The starting design is an antibody Fv that sits on a stretch of strands and loops of chicken transthyretin. The structures described here are computed, as is every verdict on whether an edit helps, hurts or preserves binding; nothing is measured.

Target sequence: APLVSHGSVDSKCPLMVKVLDAVRGSPAANVAVKVFKKAADGTWQDFATGKTTEFGEIHELTTEEQFVEGVYRVEFDTSSYWKGLGLSPFHEYADVVFTANDSGHRHYTIAALLSPFSYSTTAVVSDPQE

Starting design: VH: QVELVQSGAEVKKPGESLKISCKGSGYSFDDYTIGWVRQAPGKGLEWMGEIYPLFDKTEYSPSFQGQVTISADKSISTAYLQWSSLKASDTAMYYCARPGNAPLGTDYWGQGTLVTVSS VL: DIALTQPASVSGSPGQSITISCTGTSSDIGRYNFISWYQQHPGKAPKLMIYENSQRASGVSNRFSGSKSGNTASLTISGLQAEDEADYYCSSYDYIRNILVFGGGTKLTVL

The predicted pose of the binder on its target:
């Protein structure tokens, strides 16, 4: 059977995000996400953007060719999400900063579990060749 | 097509251990919380806690913190509720539940597992 | 801690409208939480009727409506029918403490 990580993810997606809503206990749809890559001068450069689907996922942030080794920041616009639901969030946004490991092709899922006053994150790292 | 199927009824004595299960099918198990709800005979609903399988993260009601263990095995799409030492007051119906998607506005409940603890 | 208070019972005649209340404690729960309503017939699992204060769950009759004002949420059932006889529970998520709370339940009798 094909590899199925979450929903319709295919094996060519090197960076995926997954967002869950802890108030509802289900995927968080329509969460805006920005991805930045750290430049040689230490500044954050625009890398990718997207919005989560009804399954809380963004599959088409980047390609294998573009997603080279580097330091990345994934920024979730959590305040707009909660305000859109009529709730008052504590955080302006949530982010996850990590180094992509280029010692073999890897696929990364950056997941966030959102509450109005807290968030948790985890990463799932897989080797698509295995 | 989403289903939650719970393990069968249990008759136990005080002091015995017990682990009951809730198997989810027809959906991506990791994408949703699974909660556990207790209902003692003739009484109301009590939220015991929940697990976020993707994060392996549990939340417990203060009334149940330290009294039960909630866990999941993602490889078989199954959540568990577990006691190390049952008490007669644990006699109750136990439901697992998964919330629905907004805006579709539905939820899914297991059929319940009756646990009877008597000496 | 957050508690949700419901009347123990309510009754009505077929065709009437009834309202079941759900009141939060003196905490700020009503300002920060979504209220859901569940129906439970004897021997059955609960069924979601209303979520997010006023949204009807899929397949729920428009005779059921929900509202919230301050610390009090209300479930209104219009055109009362015999099949509406059940226990009704409100619930709220306390997103500061990350816990879910059920009210004590209300038995609806249709006379």
């Amino acid at each position: 059977a094909p590899l199925v990580s979450h929903g319709s993810v295919d094996s060519k997606c090197p960076l995926m995000v997954k967002v869950l809503d802890a108030v509802r206990g289900s995927p968080a749809a329509n969460v805006a996400v920005k991805v930045f890559k750290k430049a040689a001068d230490g500044t954050w450069q625009d890398f990718a953007t997207g919005k989560t689907t009804e399954f809380g996922e963004i599959h088409e942030l980047t390609t294998e060719e573009q997603f080279v080794e580097g330091v990345y920041r994934v920024e979730f616009d959590t305040s707009s999400y909660w305000k859109g639901l009529g709730l008052s969030p504590f955080h302006e946004y949530a982010d996850v900063v990590f180094t992509a490991n280029d010692s073999g092709h890897r696929h990364y899922t950056i997941a966030a579990l959102l509450s109005p006053f807290s968030y948790s994150t985890t990463a799932v790292v897989s080797d698509p060749q295995e | 097509q989403v289903e939650l199927v719970q393990s069968g009824a249990e008759v136990k004595k005080p002091g015995e251990s017990l682990k009951i299960s809730c198997k989810g099918s027809g959906y991506s198990f990791d994408d949703y919380t699974i909660g556990w709800v207790r209902q003692a005979p003739g009484k109301g609903l009590e939220w015991m806690g929940e697990i976020y399988p993707l994060f392996d993260k549990t939340e417990y009601s203060p009334s149940f913190q330290g009294q039960v263990t909630i866990s999941a095995d993602k490889s078989i799409s199954t959540a568990y509720l577990q006691w190390s030492s049952l008490k007669a007051s644990d006699t109750a119906m136990y439901y697992c539940a998964r919330p629905g998607n907004a805006p579709l506005g539905t939820d899914y409940w297991g059929q319940g597992t009756l646990v009877t603890v008597s000496s | 801690d957050i508690a949700l208070t419901q009347p123990a019972s309510v009754s009505g005649s077929p065709g009437q409208s009834i309202t079941i209340s759900c009141t939060g404690t003196s905490s700020d729960i009503g300002r920060y939480n979504f209220i859901s309503w569940y129906q439970q017939h004897p021997g059955k699992a609960p069924k979601l009727m209303i979520y997010e204060n006023s949204q009807r769950a899929s397949g729920v009759s428009n005779r059921f409506s929900g509202s919230k004002s301050g610390n009090t949420a209300s479930l209104t059932i219009s055109g009362l029918q015999a099949e509406d006889e059940a226990d009704y529970y409100c619930s709220s998520y306390d997103y500061i403490r990350n816990i879910l709370v059920f009210g004590g339940g209300t038995k609806l009798t249709v006379l």

HC and LC mark the binder's heavy and light chains, each numbered sequentially. In CDR-H1, HC D31 forms a salt bridge with target K18, and HC T33 makes a backbone-to-backbone hydrogen bond with target G25. In CDR-H2, HC Y52 and HC F55 cover a largely hydrophobic patch that includes target L20, A22 and L113. CDR-H3 rests against target R24, which also pairs with LC E52. LC F34, Y93 and Y95 extend the footprint over target V23, L87, P116 and their neighbours.

With HC Y52→L, the binder's predicted hold on the target is essentially unchanged. The tyrosine lies against target A22 and L113, whereas leucine keeps L113 and trades A22 for L20. HC L54 also gains contacts while HC P99 loses some. One hydrophobic arrangement seems to substitute for another, and the starting design remains the incumbent, meaning the best design so far and the parent of the next mutant.

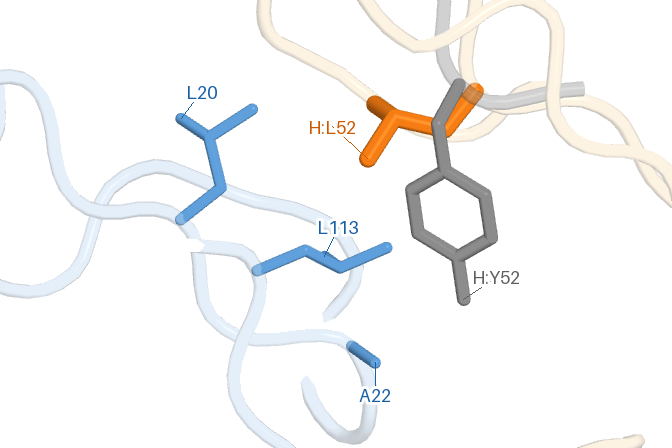
HC Y52→L beside target L20, A22 and L113, with the old side chain in gray, the new one in orange and target residues in blue. Here and below, any dashes link polar atoms that lie close in one sampled model; the description keeps to bonds found in a majority of the models.

Computed affinity following HC D31→Y turns out slightly lower. Aspartate pairs with target K18, although it also sits near the like charge of target E57. Tyrosine hydrogen-bonds to both and lays its ring against target P27 and F55. That looks like a richer set of interactions, but it apparently falls a little short of replacing the salt bridge. The aspartate stays.

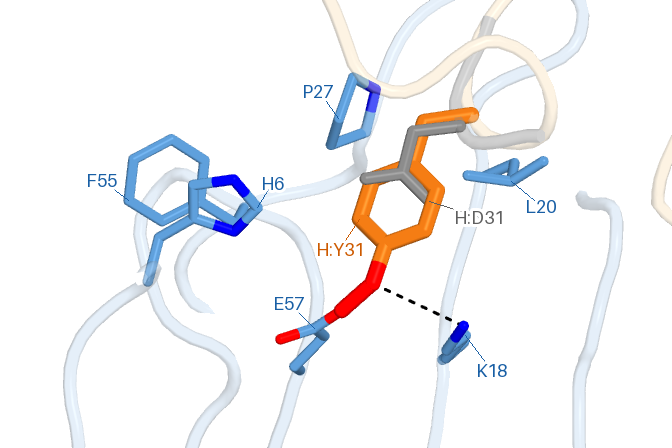
HC D31→Y among target K18, P27, F55 and E57.

The binder with HC S28→R is predicted to outbind the incumbent by a small margin. This CDR-H1 serine only grazes target H6. Arginine is long enough to hydrogen-bond to that residue's backbone and form a salt bridge with target E57, at the price of approaching the positive target K18. The added reach plausibly accounts for the modest gain, and this mutant becomes the incumbent.

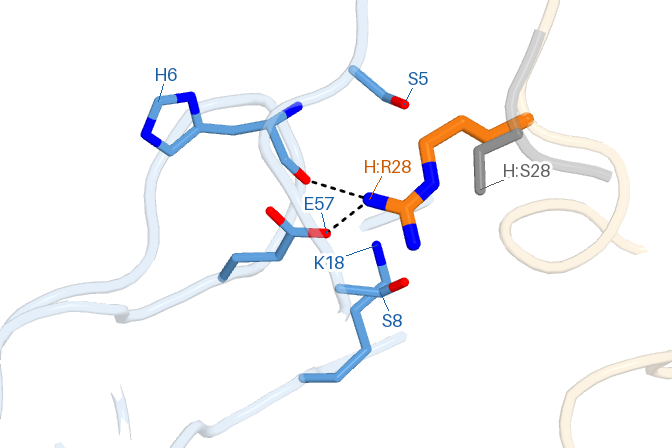
HC S28→R with target H6, K18 and E57.

LC E52→W weakens modelled binding. The CDR-L2 glutamate offers a countercharge to target R24, while tryptophan can lie against target R24 and L85 but cannot neutralize the arginine. A hydrogen bond from LC N98 to target S115 also disappears. The likely reading is that bulk is a poor substitute for the charge pair here, and the edit is dropped.

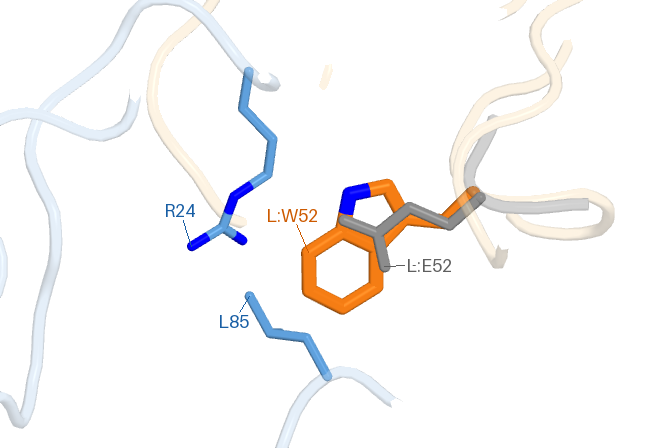
LC E52→W next to target R24 and L85.

Should HC R28→T be made, recognition of the target is expected to continue much as before. Threonine gives up the salt bridge to target E57, but it escapes the repulsion from target K18 and both touches and hydrogen-bonds to target H6. These changes may roughly cancel, which suggests that the position can do without a positive charge. The incumbent keeps its arginine.

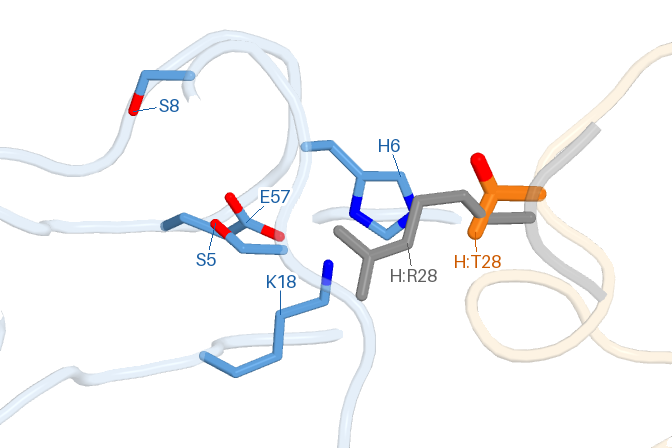
HC R28→T near target H6, K18 and E57.

Think of HC P99→D as a neutral edit for predicted binding. In the incumbent, this CDR-H3 proline makes only glancing contact with target R24. You might expect an aspartate to pair with that arginine, but it settles against target G25 and forms no salt bridge. Placing opposite charges in the same neighbourhood does not ensure that they meet. Proline is retained.

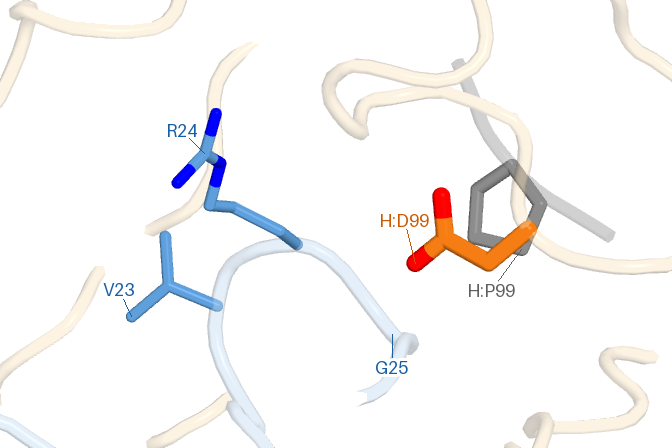
HC P99→D alongside target V23, R24 and G25.

With HC D31→V, the binder's modelled hold on the target loosens. Valine touches target L20 and P27 but abandons the salt bridge to target K18. Neighbouring HC D30 picks up that lysine, yet this does not rescue the mutant. Together with the tyrosine result, this suggests that the acid is most useful at HC position 31 itself, where it remains.

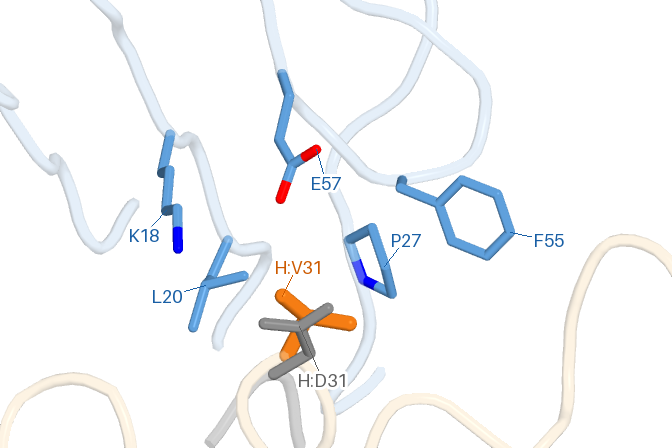
HC D31→V with target K18, L20, P27 and E57.

Predicted affinity following HC T33→A turns out higher. The hydrogen bond to target G25 survives, since it runs between backbones. Threonine's packing against that glycine drops away in this model, and HC Y52 now reaches it. A reasonable inference is that the smaller side chain relieves crowding and lets the nearby ring sit closer. The new incumbent carries both HC R28 and HC A33.

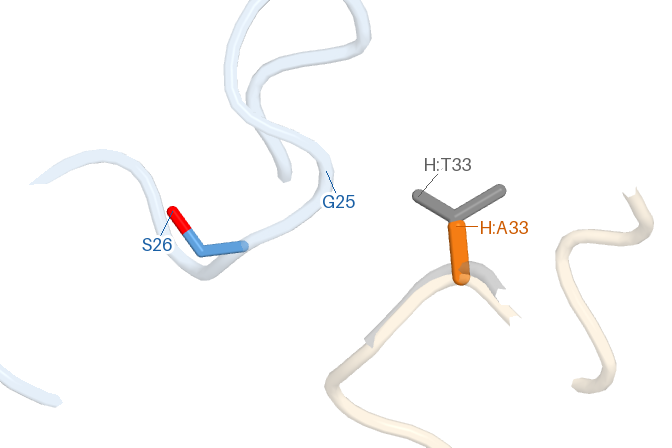
HC T33→A facing target G25 and S26.

HC Y52→F slightly improves computed binding. Removing the hydroxyl costs a hydrogen bond to the backbone of target A22, but the ring still covers target A22, G25 and L113, and HC L54 gains contact with target L20. A buried hydroxyl has to shed its water, so that hydrogen bond may not have been paying its way. The edit joins the other two in the incumbent.

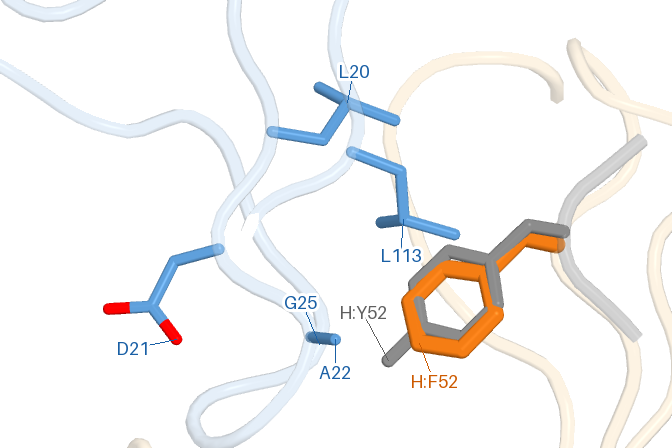
HC Y52→F among target L20, D21, A22, G25 and L113.

The binder with HC N101→Y roughly matches the incumbent in predicted binding. The CDR-H3 asparagine has no consistent partner on the target, while tyrosine hydrogen-bonds to target R24. HC G100 adds a backbone hydrogen bond to the same residue. The contacts do not explain why these additions bring no benefit, and the edit is not carried forward.

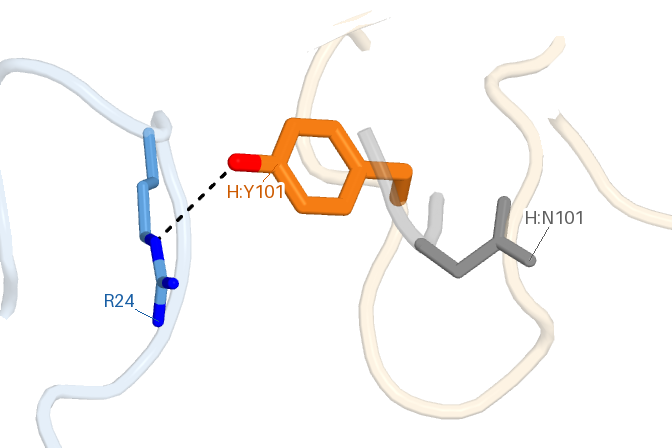
HC N101→Y beside target R24.

HC F52→H has no appreciable effect on modelled binding. Histidine keeps the contacts with target A22 and L113 and lets go of target G25, while HC F55 picks up target S120 and T121. A smaller, more polar ring appears adequate when it still spans most of the patch. Phenylalanine stays in the incumbent.

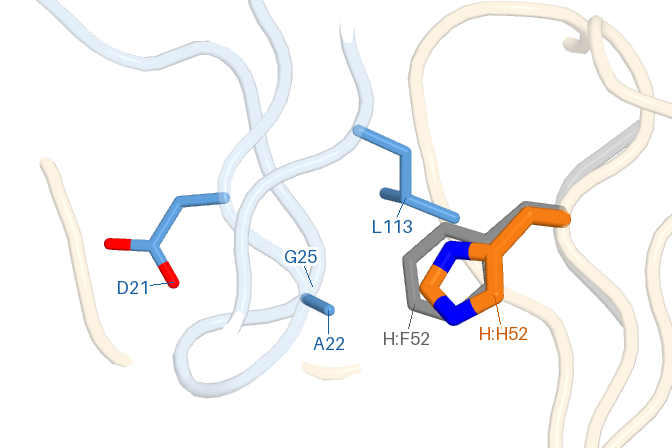
HC F52→H with target D21, A22, G25 and L113.

Make HC P103→W, and recognition of the target is predicted to remain about the same. The proline merely brushes target R24, whereas tryptophan hydrogen-bonds to target S26. Elsewhere, contacts are both gained and lost around CDR-H1 and CDR-L1. This part of CDR-H3 seems to accommodate a large side chain without rewarding it, and the incumbent stands.

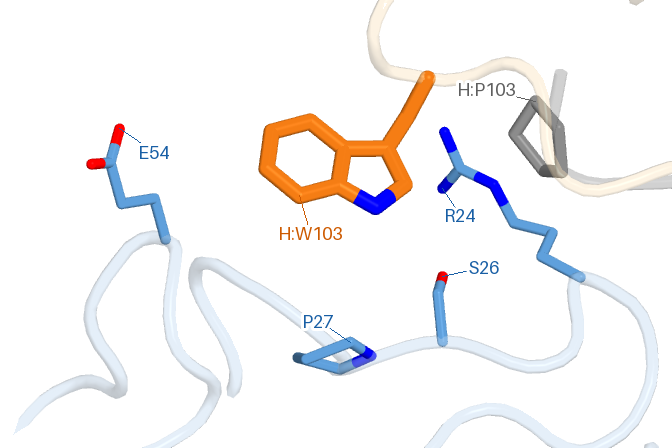
HC P103→W near target R24, S26 and P27, with the old binder superimposed on the new pose.

Count HC R28→M as neutral for computed binding. In the incumbent, arginine pairs with target E57 and leans on target F55, still close to the like charge of target K18. Methionine lies against target V4 and H6 instead. As with threonine, contact with the target's N-terminal segment and relief from repulsion may offset the lost salt bridge. Arginine is kept.

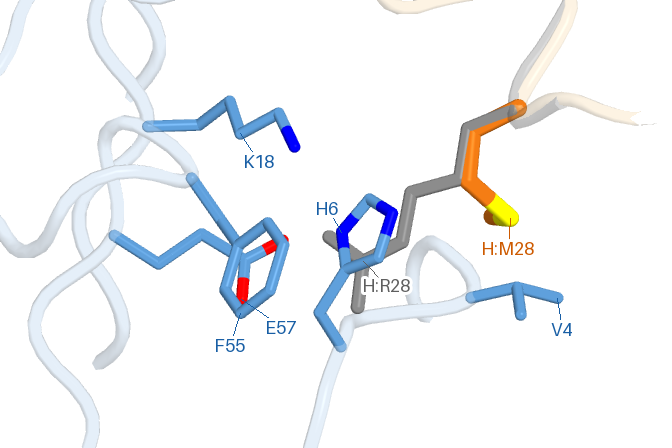
HC R28→M among target V4, H6, K18, F55 and E57.

With LC N98→H, the binder's predicted grip hardly changes. This CDR-L3 asparagine only skims target S115 and S118 in the incumbent, and histidine makes a hydrogen bond to the first of them. HC N101 also engages target S26, while LC N33 loses target L87. Hydrogen bonds to surface serines compete with water, which may be why there is no net gain. The edit is set aside.

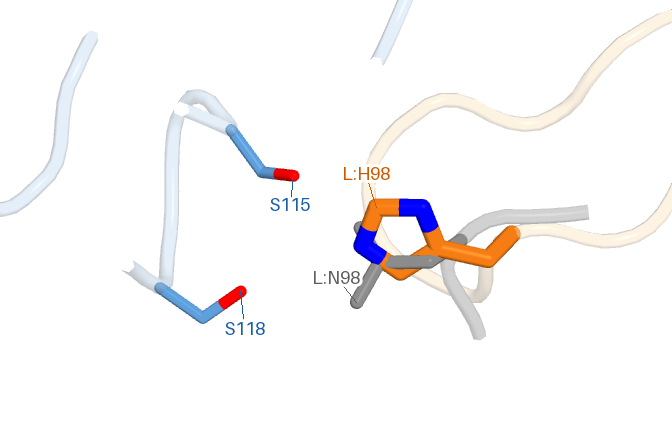
LC N98→H next to target S115 and S118.

Modelled affinity following HC P103→H comes out about level, so the incumbent is unchanged. Histidine, like proline, scarcely reaches target R24. Elsewhere, new hydrogen bonds form to target G7 and S26, while some light-chain packing and the salt bridge from LC E52 to target R24 are lost. That bridge can apparently be traded away, so its loss may not be the whole story behind the LC E52→W result.

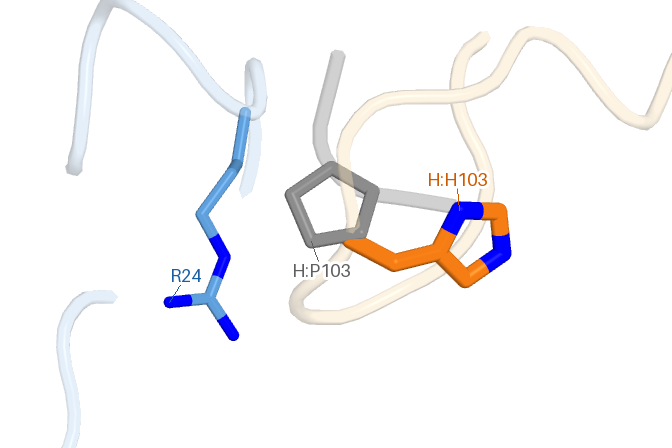
HC P103→H beside target R24.

The binder with HC F52→I is predicted to underperform the incumbent. Phenylalanine spans target A22, G25 and L113, but isoleucine reaches only L113, and HC R28 also loses its salt bridge to target E57. Leucine, tolerated here in the starting background, makes up for lost contact by reaching target L20. The trouble is therefore probably isoleucine's β-branched shape and poorer coverage, more than the absence of a ring. The edit is discarded.

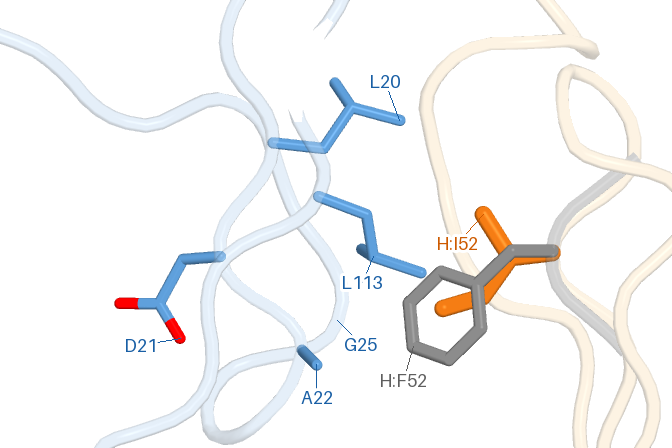
HC F52→I with target L20, A22, G25 and L113.

Should LC Y95→F be made, recognition of the target is expected to be practically unaltered. Both rings rest on target P116 and F117, although phenylalanine no longer touches target L87. The ring seems to do the useful work at this CDR-L3 position, with little owed to the hydroxyl. Tyrosine stays.

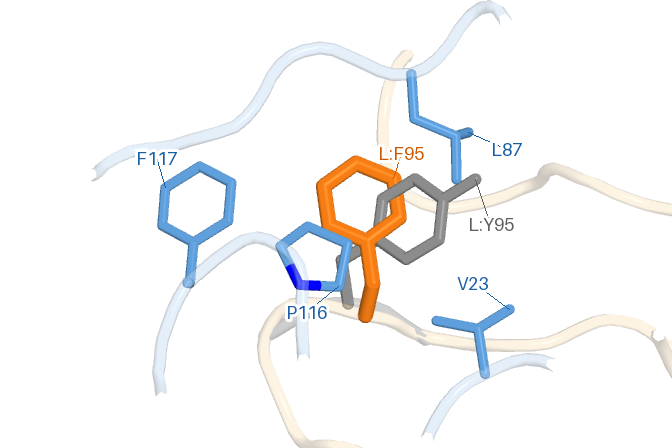
LC Y95→F among target V23, L87, P116 and F117.

The best design overall carries HC S28→R, HC T33→A and HC Y52→F, with the light chain untouched. Although two of those steps are slight, the combination is predicted to bind far better than the start, and its interface is modelled with confidence.

Final design: VH: QVELVQSGAEVKKPGESLKISCKGSGYRFDDYAIGWVRQAPGKGLEWMGEIFPLFDKTEYSPSFQGQVTISADKSISTAYLQWSSLKASDTAMYYCARPGNAPLGTDYWGQGTLVTVSS VL: DIALTQPASVSGSPGQSITISCTGTSSDIGRYNFISWYQQHPGKAPKLMIYENSQRASGVSNRFSGSKSGNTASLTISGLQAEDEADYYCSSYDYIRNILVFGGGTKLTVL

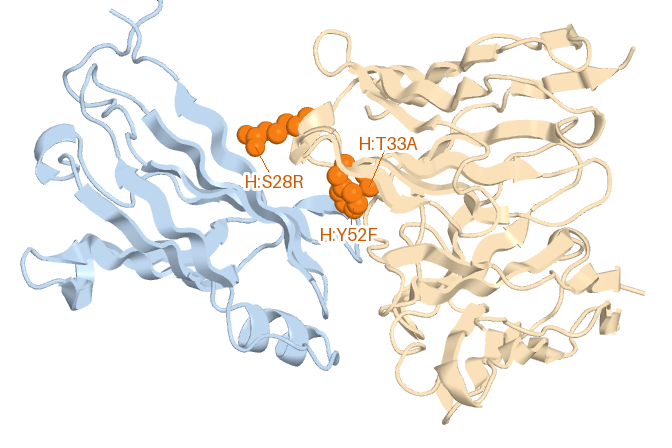
The whole final complex, with the target in pale blue, the binder in pale orange and the side chains that differ from the start as orange spheres.

For this target, the predictions favor a close-fitting hydrophobic centre with charged partners around it. HC position 52 needs a side chain that covers target L113 along with A22 or L20. Phenylalanine edges out tyrosine, and histidine and leucine each tie with the residue they replace. Alanine is preferred to threonine at HC position 33, where the backbone meets target G25. HC F55 on the target's strands and LC F34 and Y93 on its loops also contribute packing, though no mutant tests them. At LC position 95, either tyrosine or phenylalanine serves against target P116 and F117.

Around that centre, the predictions favor keeping HC D31 opposite target K18 and, less conclusively, LC E52 opposite target R24. HC position 28 does a little better with something that engages the target more than serine does, and arginine, threonine and methionine are about equivalent. Avoid isoleucine at HC position 52, and avoid exchanging those two acids for hydrophobic or aromatic side chains. Expect little from extra hydrogen bonds in CDR-H3 or at LC position 98, where new contacts appear without any predicted gain in binding.